Biochemist: The target is a Bola-like protein from Saccharomycetaceae: MILPLRWPVQRAATRFVRAGLRLYSVTAEESMIHEKLSKALQPKRLQVVDISGGCGSMFAIEVSSEKFKGLSIVKQHKLVNEILKDDIPRWHGLQLRTKAE

The starting antibody Fv, with heavy (H:) and light (L:) chains each numbered sequentially, is: VH: EVQLVESGGGLVQPGGSLRLSCAASGFTFRDFIMHWVRQAPGKGLEWVAVIIIKVDIPAYADSVKGRFTISADTSKNTAYLQMNSLRAEDTAVYYCARGRGRNSTIIGYWGQGTLVTVSS VL: DIQMTQSPSSLSASVGDRVTITCRASQDISNKLAWYQQKPGKAPKLLIYSASSLQSGVPSRFSGSGSGTDFTLTISSLQPEDFATYYCQQHYGFPFTFGQGTKVEIK

This is the structural model for those sequences.
């Protein structure tokens, strides 16, 4: 199943662009960034999206955390940038939405 | 079948406002990235704005920052372009466009466009 | 902003001709370039993405090449339906700028 493998279990690899039917999956980098931010910020909401079509070069991230309380938007963004300081140099775009919750 | 239908174009005076709509069907709207691209009469294409719907994050061309707002309503499968403080140079056919695949900024599908004319 | 410059602005060609259109970026954009075709009164149509990847349903006479700053769209044997205006667009980073267009006309 899923693992939610939970669909009526087909055996094609889910990452094949050609396969079409199950074209999308969370990329390894999306998962790694999600895990890193989860650990650092204990977010109430977190979404990490590779918007370069899976190339790992542009990301959009929504994150809300109580750790942002009392911080300006600029400082909230700086905190995320510090957490991702070893990752961001590989990217040529990051669109970021932060919220204190 | 992917369909994108723009509406809301028309004649407006300089300094006025107009809201364009892009009704989308044939795909899971939330999972895609929507763009607005414009083309002045007899001129080339100019990228205007994008919305990453899943996370509700927009981005804009410098020529429209502060005046235009892109948004999306997932309950209506519709993207919007709110245009304020319109100028003569905003006169164009406005296309909505969708990413070629899930979470992709590469434009793959286009609507047929709606004309906005900004004139006294 | 990344400026995209197309060359030539227009060209005249006959059916069967090999046509080459170039696009130059003001900075390195890797392979993040798309090509679009637009016929009068119609919306643009995606031909090529990621410099050389052919969009589904696009005839194989269309091909793209290049990386970094210099890119080429080639039509190996021009057909009557290929008379149109062609645009490049970088999808490397915001804002996603277009070239000014190349009009391909019948000789």
């Amino acid at each position: 199943m899923i693992l939610p493998l939970r669909w009526p279990v087909q055996r094609a690899a889910t990452r094949f662009v050609r396969a079409g039917l199950r074209l999308y999956s969370v990329t390894a980098e999306e998962s790694m960034i999600h895990e890193k931010l989860s650990k650092a910020l204990q977010p109430k909401r977190l979404q990490v999206v590779d918007i370069s079509g899976g190339c790992g070069s542009m990301f959009a991230i929504e994150v809300s955390s109580e750790k942002f309380k009392g911080l300006s938007i600029v400082k909230q963004h700086k905190l995320v940038n510090e957490i991702l300081k070893d990752d961001i140099p590989r990217w040529h775009g990051l669109q970021l939405r932060t919220k204190a919750e | 079948e992917v369909q994108l239908v723009e509406s809301g174009g028309g004649l407006v005076q300089p300094g006025g406002s107009l809201r364009l709509s892009c009704a989308a069907s044939g795909f899971t709207f939330r999972d895609f990235i929507m763009h607005w691209v414009r083309q002045a009469p007899g001129k080339g294409l100019e990228w205007v704005a994008v919305i990453i719907i899943k996370v509700d994050i927009p981005a804009y061309a410098d020529s429209v920052k502060g005046r235009f707002t892109i948004s999306a309503d997932t309950s209506k499968n519709t993207a919007y372009l709110q245009m304020n403080s319109l100028r003569a140079e905003d006169t164009a056919v406005y296309y909505c466009a969708r990413g070629r695949g899930r979470n992709s900024t590469i434009i793959g599908y286009w609507g047929q466009g709606t004309l906005v004319t900004v004139s006294s | 902003d990344i400026q995209m410059t197309q060359s030539p602005s227009s060209l005249s060609a006959s059916v069967g001709d090999r046509v080459t259109i170039t696009c130059r970026a003001s900075q390195d954009i890797s392979n993040k370039l798309a090509w679009y075709q637009q016929k009068p009164g119609k919306a643009p149509k995606l031909l090529i993405y990621s410099a050389s990847s052919l969009q589904s349903g696009v005839p194989s006479r269309f091909s793209g090449s290049g990386s970094g700053t210099d890119f080429t769209l080639t039509i190996s044997s021009l057909q009557p339906e290929d008379f149109a205006t062609y645009y490049c667009q970088q999808h490397y980073g915001f804002p996603f700028t277009f070239g000014q267009g190349t009009k391909v006309e019948i000789k």

Structural biologist: All structures and binding outcomes here are computed, not measured.

Biochemist: Would I regret ordering H:I52L, H:I57V, L:Y92K and L:G93L together?

Structural biologist: Probably; predicted binding is far worse, with no reliable pose. In the template, our best design so far, H:Ile52 meets target Ile51 and Ala60, while H:Ile57 lies along target Gln95, Leu96 and Arg97. L:Tyr92 rests on target His92, and L:Gly93 grazes target Met58. Reshaping these contacts may spoil the fit.

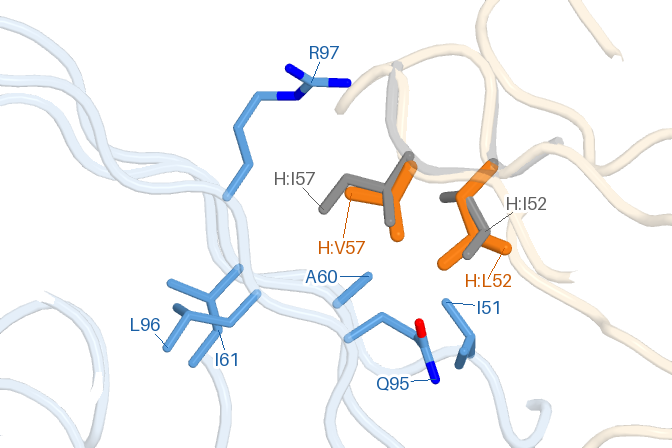
H:I57V and H:I52L overlaid near target Ile51, Ala60 and Gln95, with old side chains gray, new ones orange and target residues blue. These views use one predicted model apiece and draw its polar contacts as dashes; some don't hold up in repeat predictions, and the text doesn't count them.

Biochemist: True or false: H:K54Q binds less well than the template.

Structural biologist: True, far less well in the prediction, with no dependable pose. H:Lys54 in CDR-H2 has a backbone hydrogen bond to target Gln47. Glutamine could keep that, so the contacts leave this unexplained.

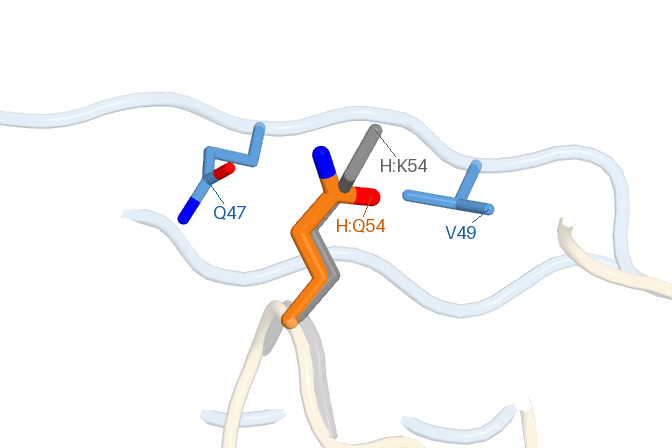
H:K54Q overlaid beside target Gln47 and Val49.

Biochemist: Can you tell me how binding shifts with L:Y92G and L:F94Q?

Structural biologist: Predicted binding falls sharply, and the pose is uncertain. CDR-L3 loses the ring against target His92 and the one against target Ile51 and Gln95, probably sacrificing nonpolar packing.

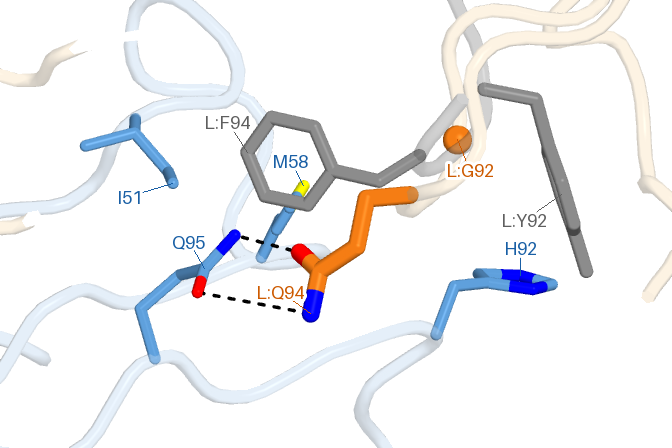
L:F94Q and L:Y92G with target Ile51, His92 and Gln95.

Biochemist: H:D31E with H:T105V: good idea or bad?

Structural biologist: Good; predicted affinity rises, and this becomes the template. Position H:31 makes no steady contact either way. In CDR-H3, H:Val105 loses threonine's side-chain hydrogen bond to target Ile51 but keeps the backbone pairing and packing. A methyl may suit that greasy neighbor better than a hydroxyl, though neither substitution is isolated.

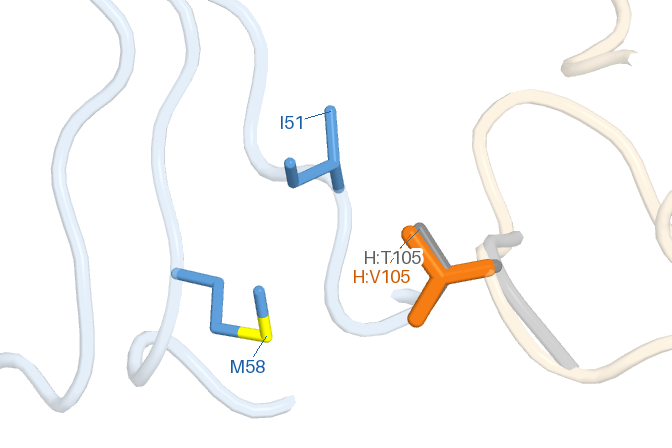
H:T105V with target Ile51 and Met58.

Biochemist: Would I regret H:E31D with L:G93P?

Structural biologist: Probably; modelled binding gets worse. H:Asp31 still has no steady partner, while L:Pro93 brushes target His92 as well as Met58. Proline might constrain the loop, but the contacts don't settle it.

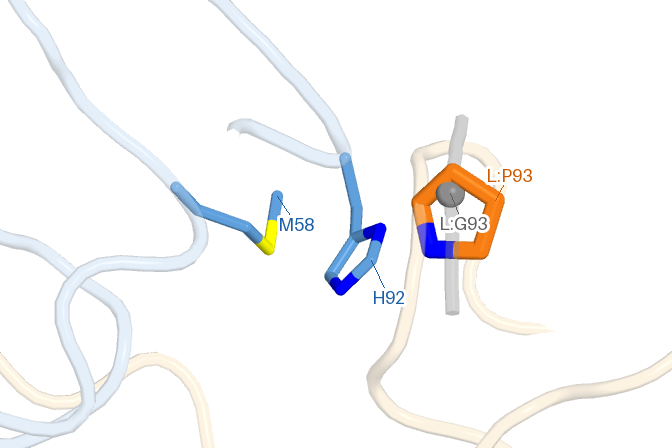
L:G93P with target Met58 and His92.

Biochemist: True or false: H:D56T, H:I57H, H:V105I and L:Y92M together weaken binding.

Structural biologist: True; the predicted loss is large, with no credible pose. This alters H:Asp56 and H:Ile57 at target Arg97, H:Val105 at target Ile51, and L:Tyr92, which hydrogen-bonds to target His92. Polar histidine may replace isoleucine poorly, but any of them could be responsible.

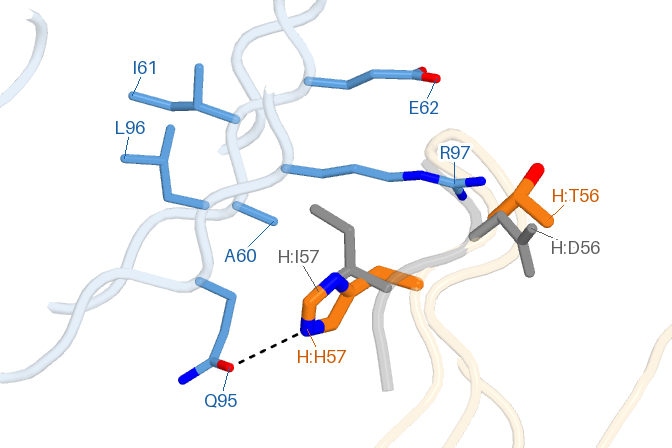
H:I57H and H:D56T with target Gln95, Leu96 and Arg97.

Biochemist: How does binding shift with H:D56G, H:V105T, L:Y92F and L:F94D?

Structural biologist: Far downward in the model, leaving the pose unresolved. Aspartate puts charge where L:Phe94 meets target Ile51, Met58 and Gln95, which is plausibly costly. Meanwhile L:92 loses its hydroxyl, H:105 regains one, and glycine may loosen the loop at target Arg97.

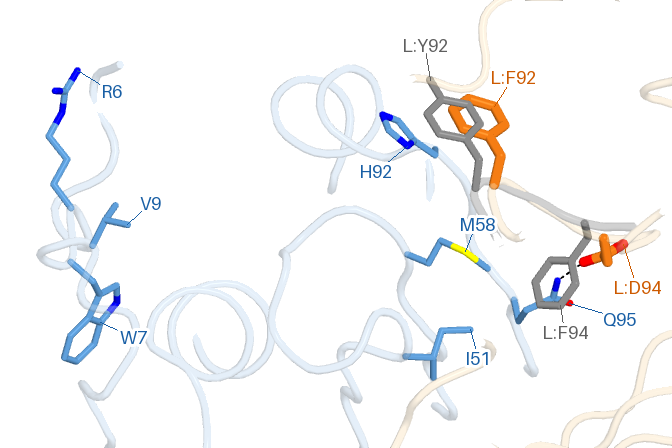
L:F94D and L:Y92F with target Ile51, Met58, His92 and Gln95.

Biochemist: H:D56N: good idea or bad?

Structural biologist: Good; computed affinity rises, so we carry it forward. H:Asp56 has a backbone hydrogen bond to target Arg97, which H:Asn56 only skims. That doesn't explain the gain, but it suggests negative charge is unnecessary here.

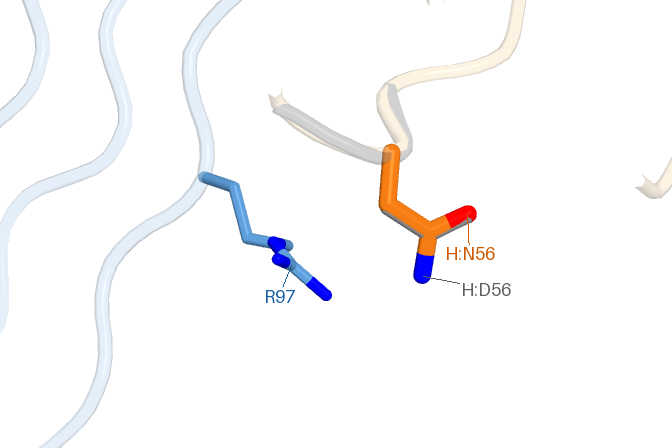
H:D56N beside target Arg97.

Biochemist: Would I regret ordering H:K54R with H:N103M?

Structural biologist: Probably; predicted binding is much worse. H:Arg54 lightly touches target Gln47 and Val49, as lysine does, and also reaches target Tyr24. H:Met103 sits against target Val49 like the asparagine. Such similar contacts offer no clear cause.

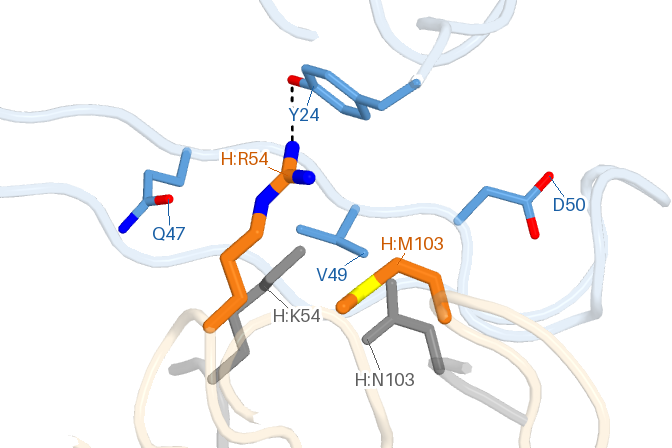
H:N103M and H:K54R with target Tyr24, Gln47 and Val49.

Biochemist: True or false: L:G93R with L:F94L binds less well than the template.

Structural biologist: False; it is predicted to bind better and becomes the template. L:Arg93 grazes target Met58 and His92, like glycine. L:Leu94 keeps target Gln95 but gives up Ile51 and Met58. H:Ile57 also leaves target Ala60, and L:Tyr92 loses a hydrogen bond to target His92. These losses don't account for the improvement, though the ring at L:94 appears dispensable.

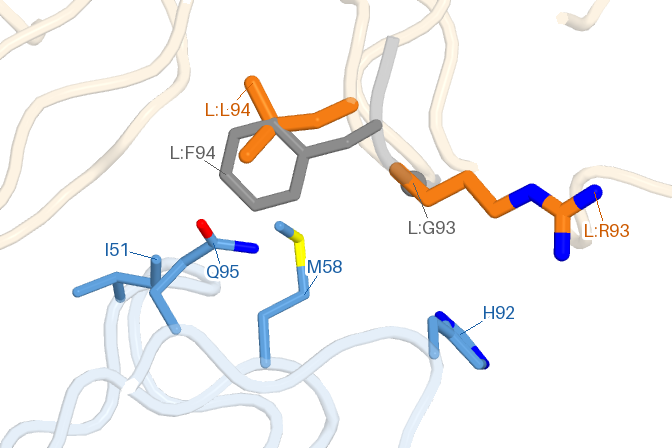
L:F94L and L:G93R with target Ile51, Met58, His92 and Gln95.

Biochemist: Can you say how binding shifts with H:R30K, H:E31T, H:S104G and L:H91R?

Structural biologist: The prediction drops steeply, with no trustworthy pose. In this template, H:Arg30 hydrogen-bonds to target Gln47 and H:Glu31 leans on target Tyr24. H:Ser104 skims target Ile51 and Gly53, and L:His91 skims target Met58. Shorter side chains may lose those contacts, or arginine may crowd the interface.

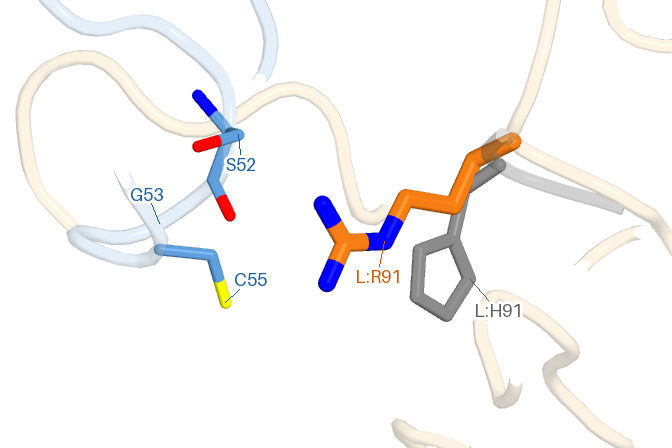
L:H91R overlaid near target Ser52, Gly53 and Cys55.

Biochemist: H:I52F with H:I57D: good idea or bad?

Structural biologist: Bad; predicted binding plunges and no pose is convincing. Phenylalanine may be too bulky where H:Ile52 fits against target Ile51, Ala60 and Gln95. Aspartate, despite nearby target Arg97, lacks the nonpolar surface H:Ile57 lays along that strand.

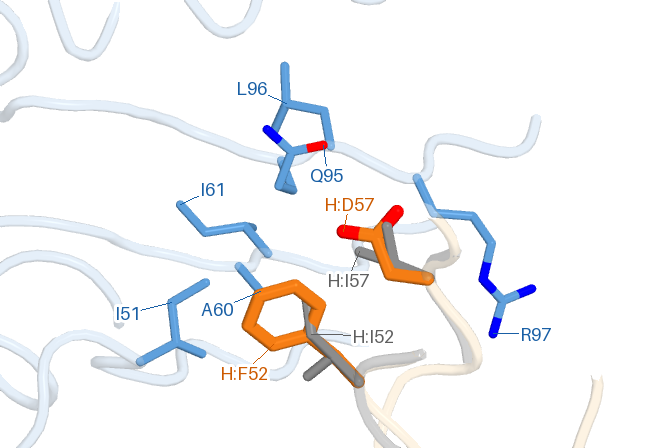
H:I57D and H:I52F overlaid near target Ile51, Ala60, Gln95 and Arg97.

Biochemist: Would I regret H:R30L, H:I33L, H:K54Q and L:F96L together?

Structural biologist: No; predicted binding improves, making this the template. H:Leu30 gives up arginine's hydrogen bond to target Gln47 and brushes target Ala19 and Arg22. H:Gln54 keeps its backbone bond to target Gln47, adds a side-chain bond, and packs against target Val49. H:Leu33 still meets target Ile51, though H:Val105 stops packing there, and L:Leu96 loses target Met58. H:K54Q alone fared badly earlier, so context seems to matter; perhaps removing H:Arg30 frees target Gln47.

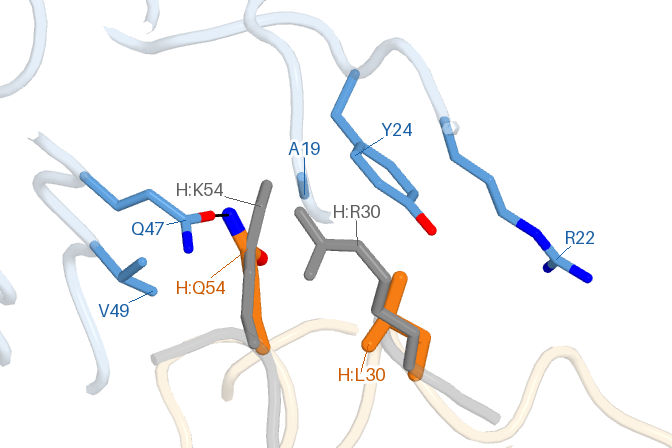
H:K54Q and H:R30L with target Ala19, Arg22, Gln47 and Val49.

Biochemist: True or false: H:N56S with L:R93D weakens binding.

Structural biologist: True, by the prediction. H:Ser56 only grazes target Arg97, where H:Asn56 now has a backbone hydrogen bond. L:Asp93 reverses the charge, still skimming target Met58 and His92, plus target Gly93. L:Leu94 gains target Met58, but H:Val105 loses it and H:Ile57 loses target Leu96. A looser hold on that strand may contribute.

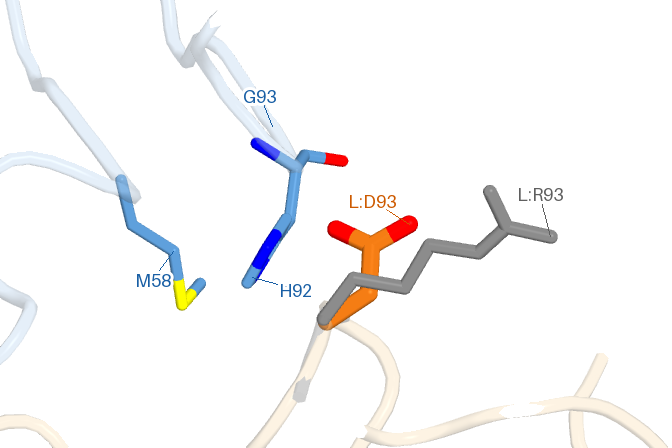
L:R93D with target Met58, His92 and Gly93.

Biochemist: How does binding shift with H:V55R?

Structural biologist: Steeply downward in the model, with no settled pose. H:Val55 nestles against target Gln47 and Glu62, its backbone bonded to target Arg97. Arginine could in principle pair with the glutamate, but is probably too large for this spot.

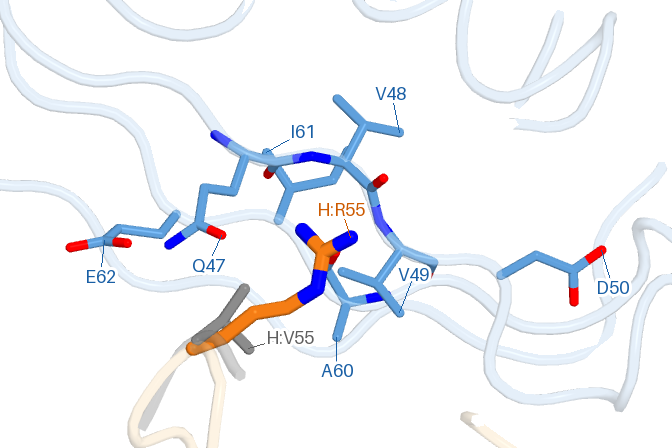
H:V55R overlaid near target Gln47, Val49 and Glu62.

Biochemist: H:L33K with L:Y92F: good idea or bad?

Structural biologist: Bad; predicted binding is far weaker and the pose unreliable. Lysine brings charge to where H:Leu33 in CDR-H1 touches target Ile51, a likely penalty. Phenylalanine keeps a ring for target His92, but its missing hydroxyl could also matter.

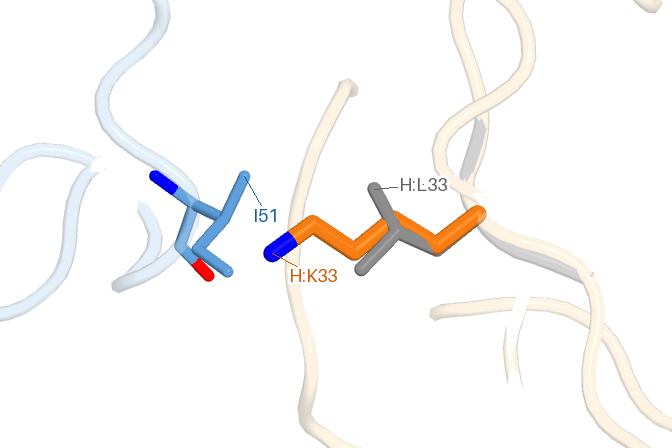
H:L33K overlaid beside target Ile51.

Biochemist: Which design comes out best?

Structural biologist: The one carrying H:R30L, H:D31E, H:I33L, H:K54Q, H:D56N, H:T105V, L:G93R, L:F94L and L:F96L. It has a confident interface and far better predicted binding than the start: VH: EVQLVESGGGLVQPGGSLRLSCAASGFTFLEFLMHWVRQAPGKGLEWVAVIIIQVNIPAYADSVKGRFTISADTSKNTAYLQMNSLRAEDTAVYYCARGRGRNSVIIGYWGQGTLVTVSS VL: DIQMTQSPSSLSASVGDRVTITCRASQDISNKLAWYQQKPGKAPKLLIYSASSLQSGVPSRFSGSGSGTDFTLTISSLQPEDFATYYCQQHYRLPLTFGQGTKVEIK

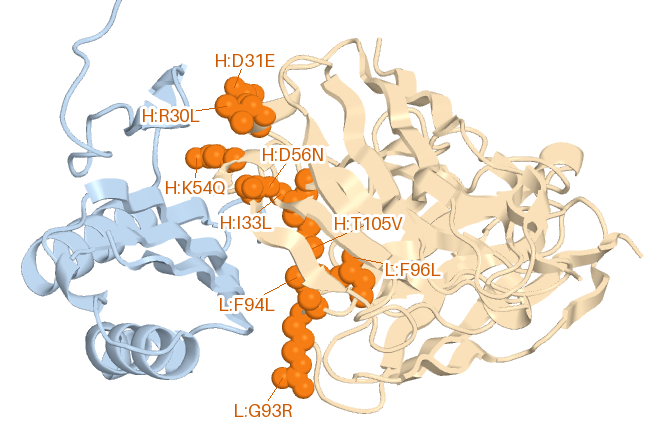
The final complex, with the target pale blue, the binder pale orange and changed side chains as orange spheres.

Biochemist: What does this target want from a binder?

Structural biologist: The predictions favor aliphatic side chains against its strands and neighboring Ile51: leucine or isoleucine at H:33, isoleucine at H:52 and H:57, and valine at H:55 and H:105. Backbone hydrogen bonds to target Gln47, Ile51, His92 and Arg97 hold that arrangement.

They also favor neutral amides at H:56 by target Arg97, at H:103 by target Val49 and, depending on context, at H:54 by target Gln47. The light chain supplies L:Tyr92 for target His92 and a nonpolar L:94 for target Gln95.

Avoid charge or extra bulk at the aliphatic positions, and polar residues at L:94. Every variant replacing H:Ile52, H:Ile57 or L:Tyr92 scores far worse in the model, though always alongside other substitutions, so their individual importance remains an inference.